# Minibinder substitutions against a cupredoxin family protein

The target is a cupredoxin family copper-binding protein from the Terrabacteria group.

Target sequence: MVLLAGCRAPAPTPTPQPSPTATLAPTPGPSPTAAPTSPPTPAPSAQQVSIEGFAFSPQTITVARGTTVVLTNKDAVPHTVTSDDSVFDSGSLAQGATYSYIFDQSGTFTYYCAFHPYMKGTVIVQ

Starting binder sequence: QYKFKSPEDEIRYIITLILIDILKEAVENGADKSIARRIYIAIAMPAPEPVVERLKELKKLIQ

A model of the two together, with the target as the first chain:
Amino acid sequence: MVLLAGCRAPAPTPTPQPSPTATLAPTPGPSPTAAPTSPPTPAPSAQQVSIEGFAFSPQTITVARGTTVVLTNKDAVPHTVTSDDSVFDSGSLAQGATYSYIFDQSGTFTYYCAFHPYMKGTVIVQ
Amino acid sequence: QYKFKSPEDEIRYIITLILIDILKEAVENGADKSIARRIYIAIAMPAPEPVVERLKELKKLIQ
């Protein structure tokens, strides 16, 4: 595919030049006249689980339907979040990596680390 | 007493204990901590459950 360049004509181009149009951000529109500002809303209801010391902490959590569960690997060793029912699987999580899953259906969901199958966790969804 | 699921698992446990002791001694004798952390991960990836507490103790020495 040949692009026209230089004078910003369309194809064919002897050189690629996206001259980026240096578009400055648009001027902000007038601020709406104040209603009182509310304090910031607290963070969304995401439930955190730490993967540390070859364990999931908390090992069992109970959440409402629609809750996002965020799992963070704090171990130097990679781990996985692998459901017993094959509903979710993070794959390998290196140190500091996170995995998020939204639990939309009520029930009890068990999971484990595929590298260390003795590491087990449970999410109870109401 | 821990029950191993196979003779291979028992051998893995014994080898892992030996490797933990070797790495611990190396760290105590001034081994480079960046290298020790890489070796720690290699030991810990296949680690069976009975060595987990030993691994957690060893990690404290490497931090």
């Amino acid at each position: 595919m040949v692009l026209l360049a230089g004078c910003r004509a369309p194809a064919p181009t002897p050189t690629p030049q996206p001259s980026p149009t240096a578009t400055l951000a648009p001027t902000p529109g007038p601020s709406p006249t104040a209603a009182p500002t509310s304090p910031p809303t607290p963070a969304p209801s995401a439930q955190q689980v730490s993967i540390e010391g070859f364990a999931f902490s908390p090992q069992t959590i109970t959440v409402a339907r629609g809750t996002t569960v965020v799992l963070t690997n704090k171990d130097a060793v990679p781990h996985t979040v692998t459901s017993d029912d094959s509903v979710f699987d993070s794959g390998s999580l290196a140190q500091g990596a996170t995995y998020s899953y939204i639990f939309d259906q009520s029930g009890t969901f068990t999971y484990y680390c595929a590298f260390h199958p003795y590491m087990k966790g449970t999410v109870i969804v109401q | 007493q821990y029950k191993f699921k196979s003779p291979e698992d028992e051998i893995r446990y014994i080898i892992t204990l030996i490797l933990i002791d070797i790495l611990k001694e190396a760290v105590e004798n001034g081994a480079d901590k960046s290298i020790a952390r890489r070796i720690y991960i290699a030991i810990a990836m296949p680690a069976p459950e009975p060595v987990v507490e030993r691994l957690k103790e060893l990690k404290k020495l490497i931090q």

All structures and binding outcomes described here are computational predictions, not measurements.

## The Phe54 and Tyr118 surface

The first variant changes the binder's glutamate 10 to lysine and glutamate 49 to glutamine, which is predicted to be severely damaging. In the parent sequence, Glu49 rests against target Tyr118, while Glu10 has no lasting contact. The variant cannot be placed reliably on the target, so the cause is unclear.

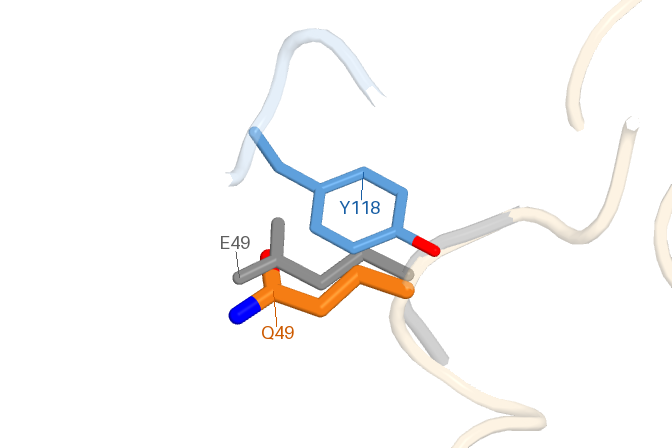
Binder glutamate 49 to glutamine beside target Tyr118, with the old side chain gray, the new one orange and target residues blue. These views use one predicted model apiece and draw its polar contacts as dashes; the text counts only contacts that most of the models share.

Changing leucine 55 to phenylalanine and lysine 59 to tyrosine scores far below the parent. Leu55 lies against target Phe54, and Lys59 grazes target Ala76. The aromatic rings may be too bulky here, but no dependable binding mode emerges to show it.

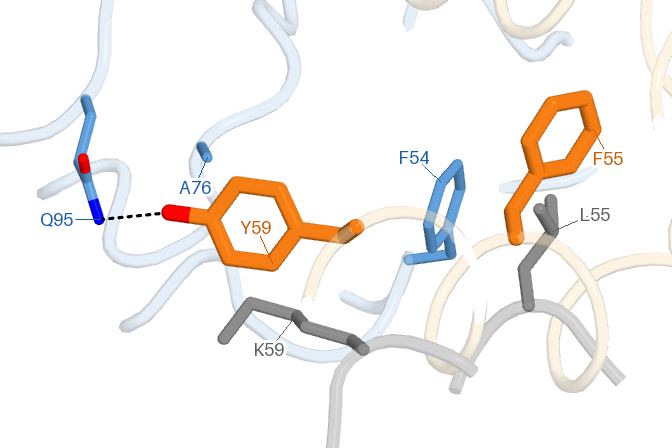
Leucine 55 to phenylalanine and lysine 59 to tyrosine, with target Phe54, Ala76 and Gln95.

Isoleucine 41 to glutamate with glutamate 49 to proline is computed to be highly unfavorable, and the binder's placement becomes uncertain. A charge replaces the nonpolar contact with target Ala76, and proline may distort helix 3 beside target Tyr118. Either could be responsible.

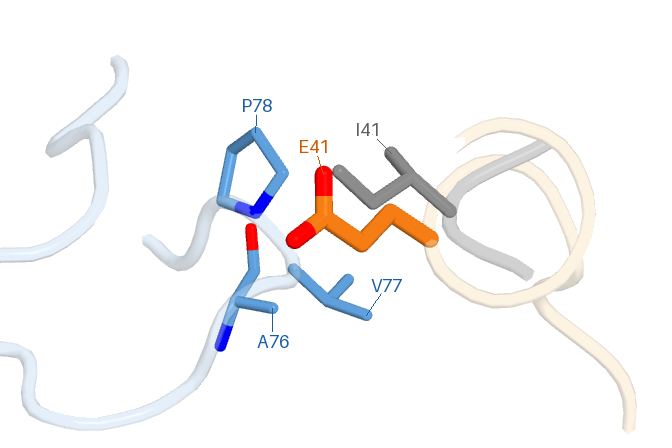
Isoleucine 41 to glutamate, overlaid on the earlier pose, with target Ala76, Val77 and Pro78.

Alanine 47 to leucine with leucine 55 to methionine is predicted to be very damaging. In the parent, loop residue Ala47 makes a backbone hydrogen bond with target Tyr118. Crowding there, or a poorer fit of methionine against target Phe54, might explain why no convincing complex results.

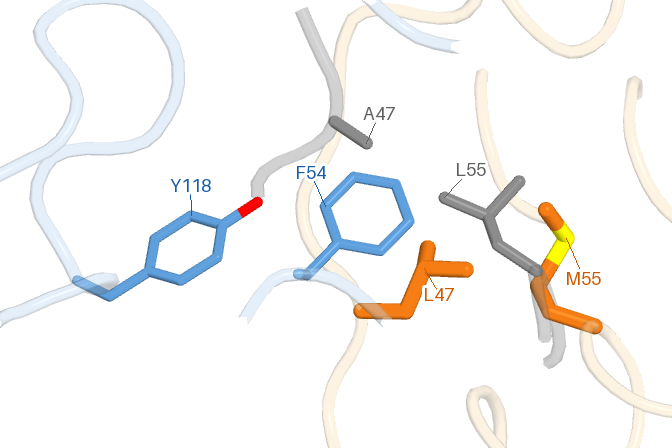
Alanine 47 to leucine and leucine 55 to methionine, overlaid on the earlier pose, with target Phe54 and Tyr118.

## The Ala76 region, the binder loop and outlying positions

Proline 46 to asparagine with lysine 59 to glutamate is predicted to be advantageous. Neither residue at position 46 engages the target steadily. Glu59 hydrogen bonds to the backbone of target Ala76, which lysine only grazed, and binder Arg37 gains a hydrogen bond to target Gln95. These bonds may outweigh the like charges of Glu59 and nearby target Asp75. Both substitutions enter the parent sequence.

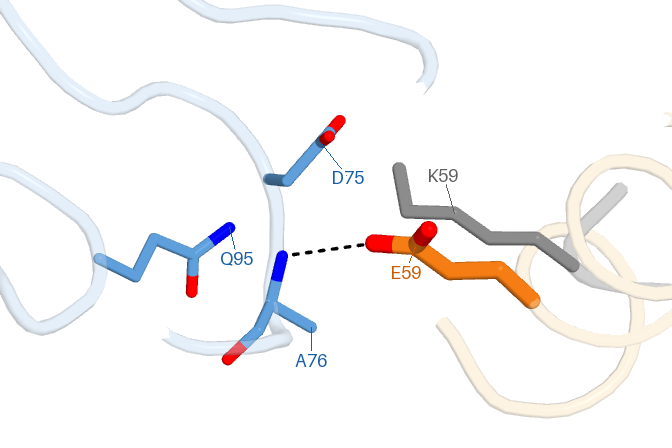
Lysine 59 to glutamate, with target Asp75, Ala76 and Gln95.

Asparagine 46 to glutamine with leucine 55 to arginine scores far below this new parent and yields no reliable pose. Putting a charge in place of leucine against target Phe54 is a plausible cause, though the loop substitution cannot be excluded.

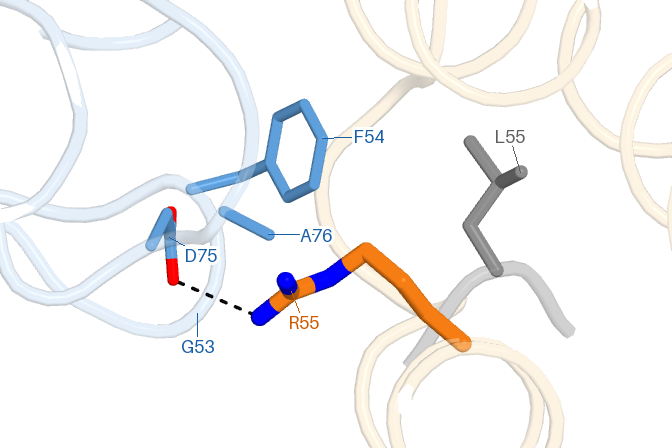
Leucine 55 to arginine, with target Gly53, Phe54, Asp75 and Ala76.

Aspartate 9 to glutamate with serine 34 to glutamate is computed to be favorable, and both are carried forward. Neither position contacts the target consistently, so the effect is presumably indirect. The backbone hydrogen bond to target His116 passes from binder Met45 to Asn46, Met45 leaves target Val77, and Glu59 settles against target Ala76.

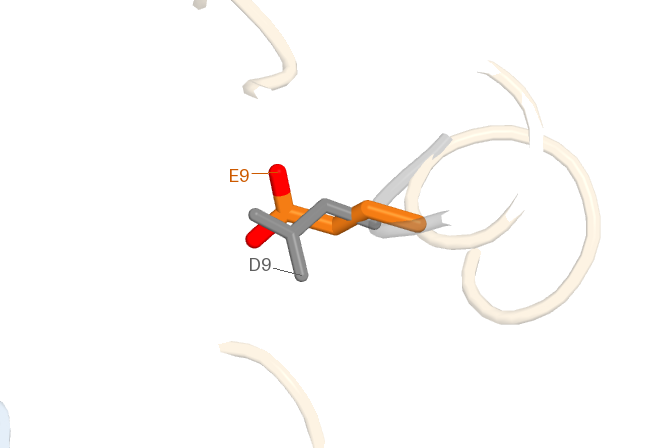
Aspartate 9 to glutamate, with no target residue close enough to draw.

Arginine 37 to phenylalanine with glutamate 49 to glutamine is predicted to be strongly damaging. Gln49 stays against target Tyr118. Phe37 cannot make the hydrogen bond to target Gln95 and lies on target Ala76 instead, while binder Tyr40 loses its contact with that alanine. The bond to target His116 reverts to Met45.

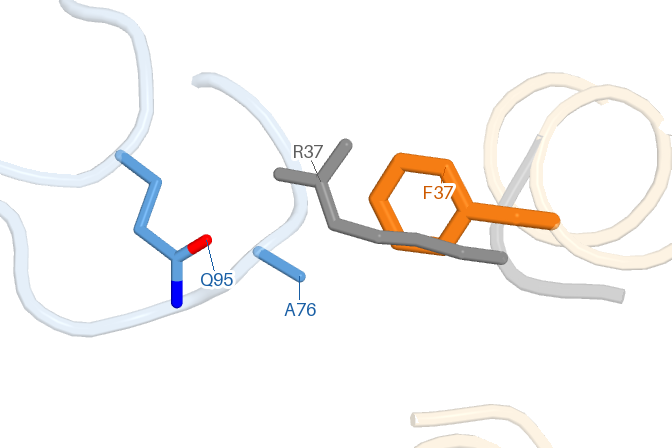
Arginine 37 to phenylalanine, with target Ala76 and Gln95.

Alanine 47 to aspartate alone scores far below the parent. Asp47 hydrogen bonds to target His116 and Tyr118, but binder Asn46 loses its backbone bond to His116, and binder Tyr40 and Glu59 no longer pack against target Ala76. A side chain larger than alanine seems to unsettle the fit, despite the new bonds.

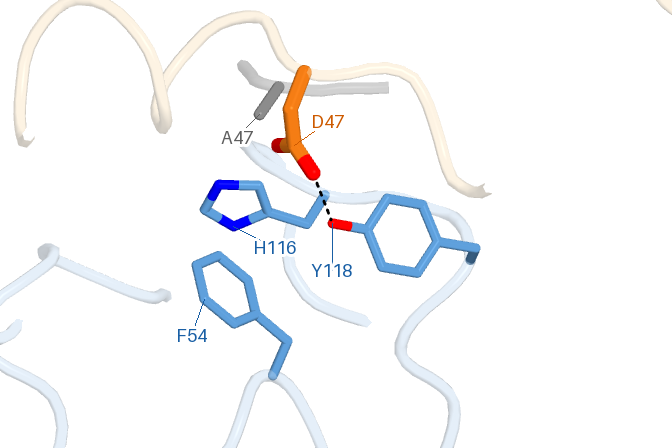
Alanine 47 to aspartate, with target Phe54, His116 and Tyr118.

Tyrosine 40 to glutamine with lysine 56 to tyrosine is computed to be very unfavorable. In the parent, Tyr40 covers target Ala76 and Lys56 lies along target Gly53 and Phe54. Both ends of the interface change together, and no trustworthy pose is available to separate the effects.

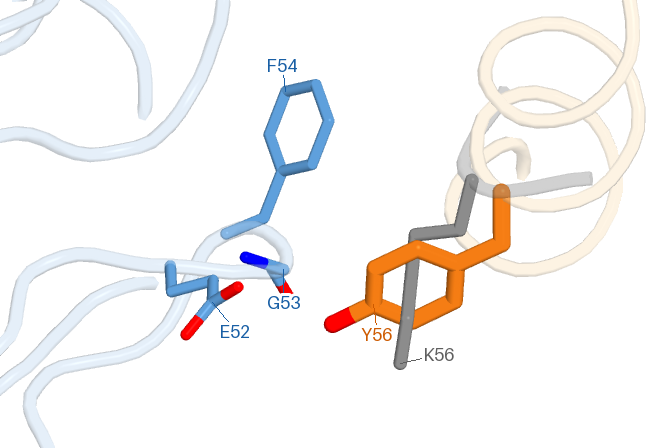
Lysine 56 to tyrosine, overlaid on the earlier pose, with target Glu52, Gly53 and Phe54.

## Helix 3 and its neighbors in helix 2

Glutamate 49 to glutamine on its own is predicted to be tolerated, scoring about level with the parent, which is retained. Glutamine meets target Tyr118 as glutamate does, so the charge appears dispensable. This implicates Phe37 in the earlier loss on the same parent and, less directly, Lys10 in the first variant.

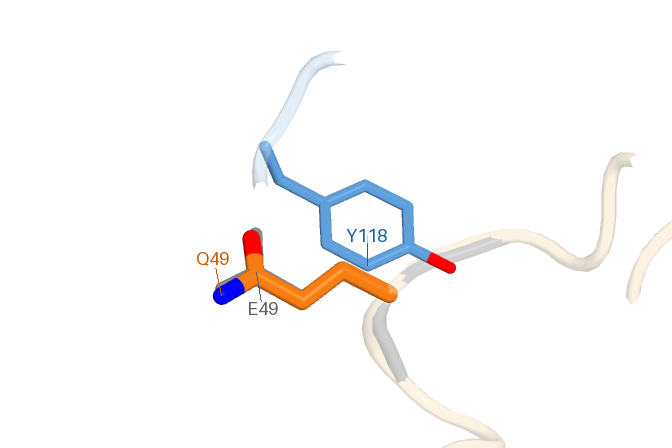
Glutamate 49 to glutamine, with target Tyr118.

Glutamate 49 to serine with glutamate 59 to aspartate scores below the parent. Ser49 still reaches target Tyr118, but the shorter Asp59 gives up both the hydrogen bond and the packing with target Ala76. The bond to target His116 again shifts from Asn46 to Met45. Either shortened side chain could contribute.

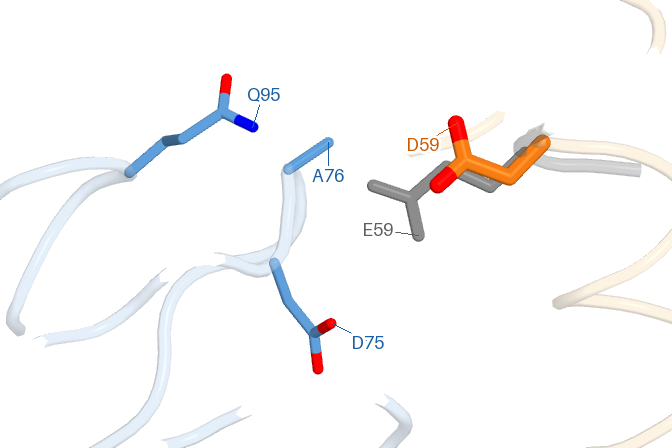
Glutamate 59 to aspartate, with target Asp75, Ala76 and Gln95.

Arginine 37 to asparagine with valine 52 to leucine is predicted to be damaging. Asn37 appears too short to bond with target Gln95. Leu52 keeps valine's contacts with target Phe54 and Tyr118, but binder Leu55 comes away from Phe54. Target Ala76 loses the packing of Tyr40 and the hydrogen bond from Glu59.

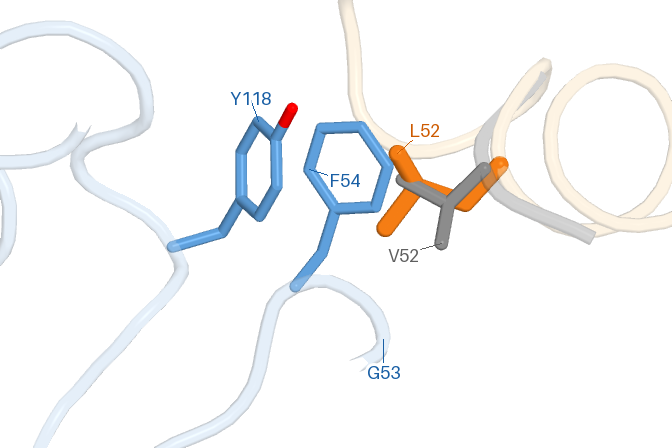
Valine 52 to leucine, with target Gly53, Phe54 and Tyr118.

Arginine 37 to tyrosine with valine 52 to isoleucine is also computed to be unfavorable. Tyr37 trades the bond with target Gln95 for packing on target Ala76, and binder Lys56 gains a bond to the backbone of target Gly53. The same Tyr40, Leu55 and Glu59 contacts disappear, suggesting that extra bulk at 52, the missing Gln95 bond, or both shift the binder.

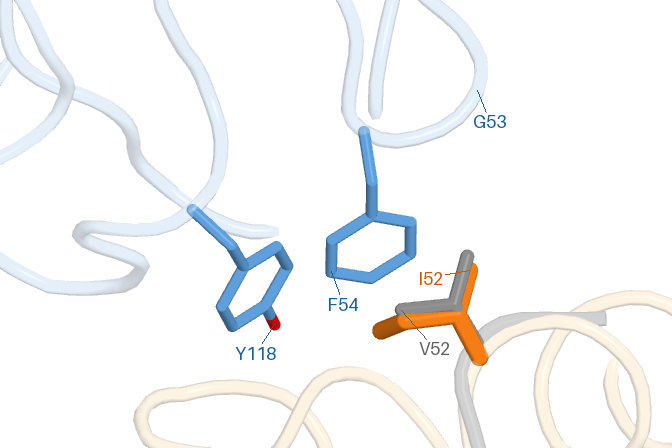
Valine 52 to isoleucine, with target Gly53, Phe54 and Tyr118.

Tyrosine 40 to phenylalanine with glutamate 59 to aspartate is predicted to be tolerated, and the parent is kept. Phe40 only brushes target Ala76, and Asp59 loses its hold on that residue while remaining near target Asp75. These contacts do not explain the unchanged outcome. The result does cast suspicion on Ser49 in the earlier pairing with Asp59.

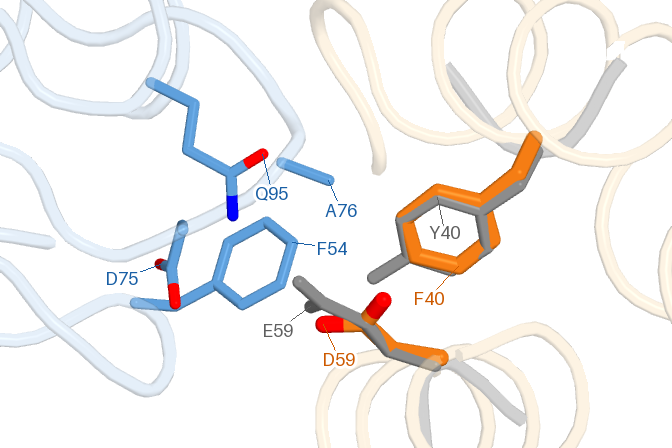
Tyrosine 40 to phenylalanine and glutamate 59 to aspartate, with target Phe54, Asp75, Ala76 and Gln95.

## Helix 1, the loop and the Gln95 edge

Leucine 17 to arginine scores above the parent and is carried forward. This helix 1 position has no stable target contact before or after, so the contacts offer no explanation.

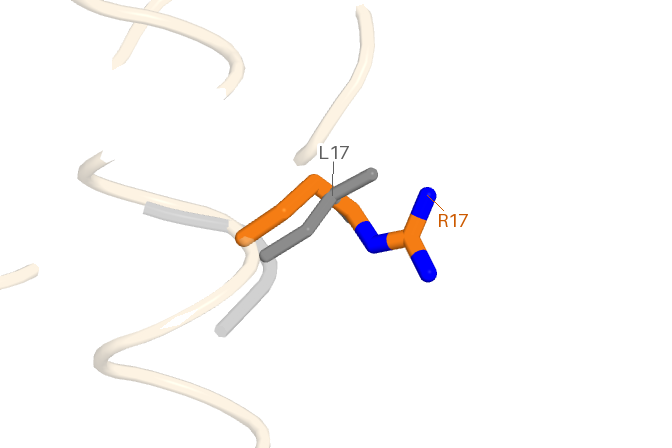
Leucine 17 to arginine, with no target residue within drawing range.

Proline 48 to serine with glutamate 49 to alanine is predicted to be damaging. Position 48 still skims target Tyr118 and Ala49 still rests on it, but binder Asn46 loses its backbone bond to target His116. As with serine, a short side chain at 49 may support the loop poorly, although position 48 could also matter.

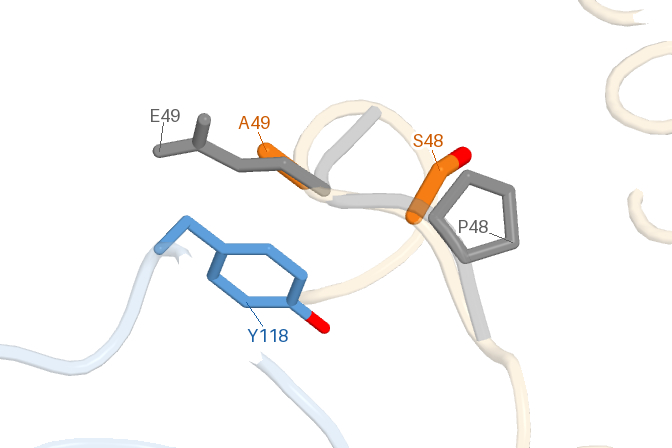
Proline 48 to serine and glutamate 49 to alanine, with target Tyr118.

Methionine 45 to tyrosine with asparagine 46 to isoleucine scores below the parent. Tyr45 keeps methionine's contacts with target Pro78 and Phe115, adds target Val77 and takes over the backbone bond to target His116. Ile46 makes no lasting contact, and binder Tyr40 leaves target Ala76. The broader packing may come at the expense of the overall fit.

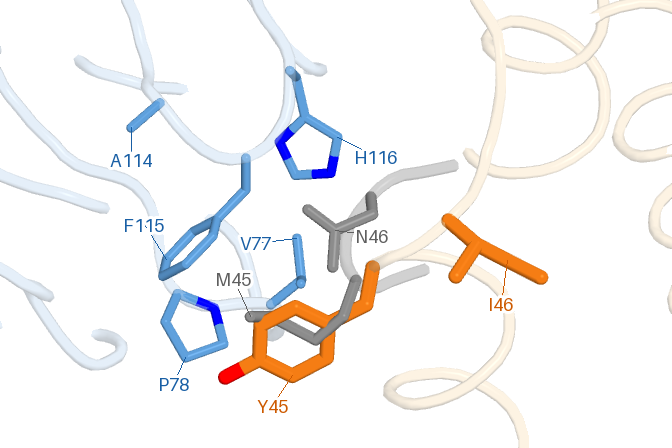
Methionine 45 to tyrosine and asparagine 46 to isoleucine, with target Val77, Pro78, Ala114, Phe115 and His116.

Arginine 37 to lysine with proline 48 to methionine is computed to be favorable, and both are kept. Lys37 preserves the hydrogen bond to target Gln95 and also packs against target Ala76, whereas Met48, like proline, only skims target Tyr118. Lysine is the likelier contributor, though it is not tested alone.

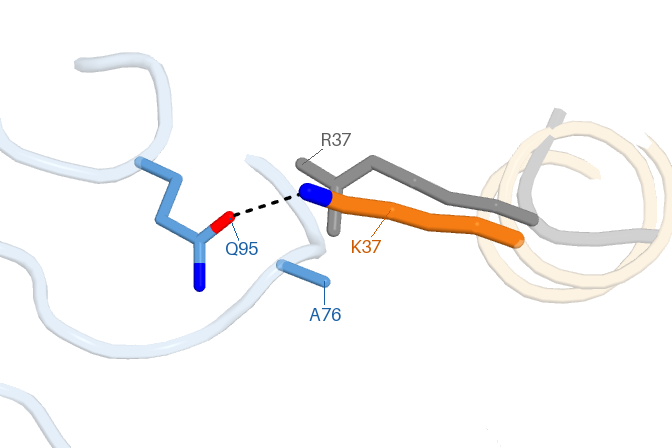
Arginine 37 to lysine, with target Ala76 and Gln95.

## The complete interface

This last variant is the best overall, scoring far above the starting design with a confidently predicted interface. It carries Glu9, Arg17, Glu34, Lys37, Asn46, Met48 and Glu59.

Final binder sequence: QYKFKSPEEEIRYIITRILIDILKEAVENGADKEIAKRIYIAIAMNAMEPVVERLKELEKLIQ

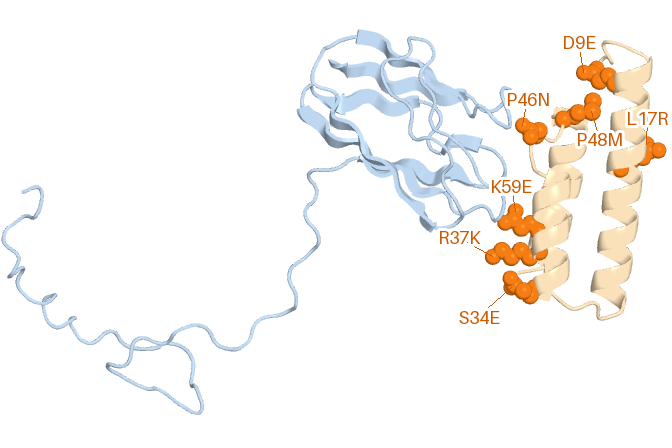
The final complex, with the target pale blue, the binder pale orange and side chains that differ from the start as orange spheres.

Around target Ala76, the predictions favor a long hydrogen-bond donor at binder position 37, lysine or arginine, that reaches target Gln95. Beside it belong an aromatic residue at 40 and nonpolar Ile41. Glu59 bonds to the Ala76 backbone despite nearby target Asp75, though aspartate is tolerated alongside Phe40.

In the center, the favored design uses backbone hydrogen bonds, from binder Ala44 and Asn46 to target His116 and from Ala47 to target Tyr118. Ala44 also meets target Val77, and Met45 covers target Pro78 and Phe115. Against target Phe54 and Tyr118, the predictions favor the aliphatic binder residues Val52 and Leu55, with glutamate or glutamine at 49 and Lys56 along target Gly53.

The clearest things to avoid, by these predictions, are aspartate at 47 and phenylalanine at 37. Evidence from paired substitutions also argues against lysine at 10, a charge at 41, leucine at 47, short side chains or proline at 49, enlarging Val52 and replacing Leu55.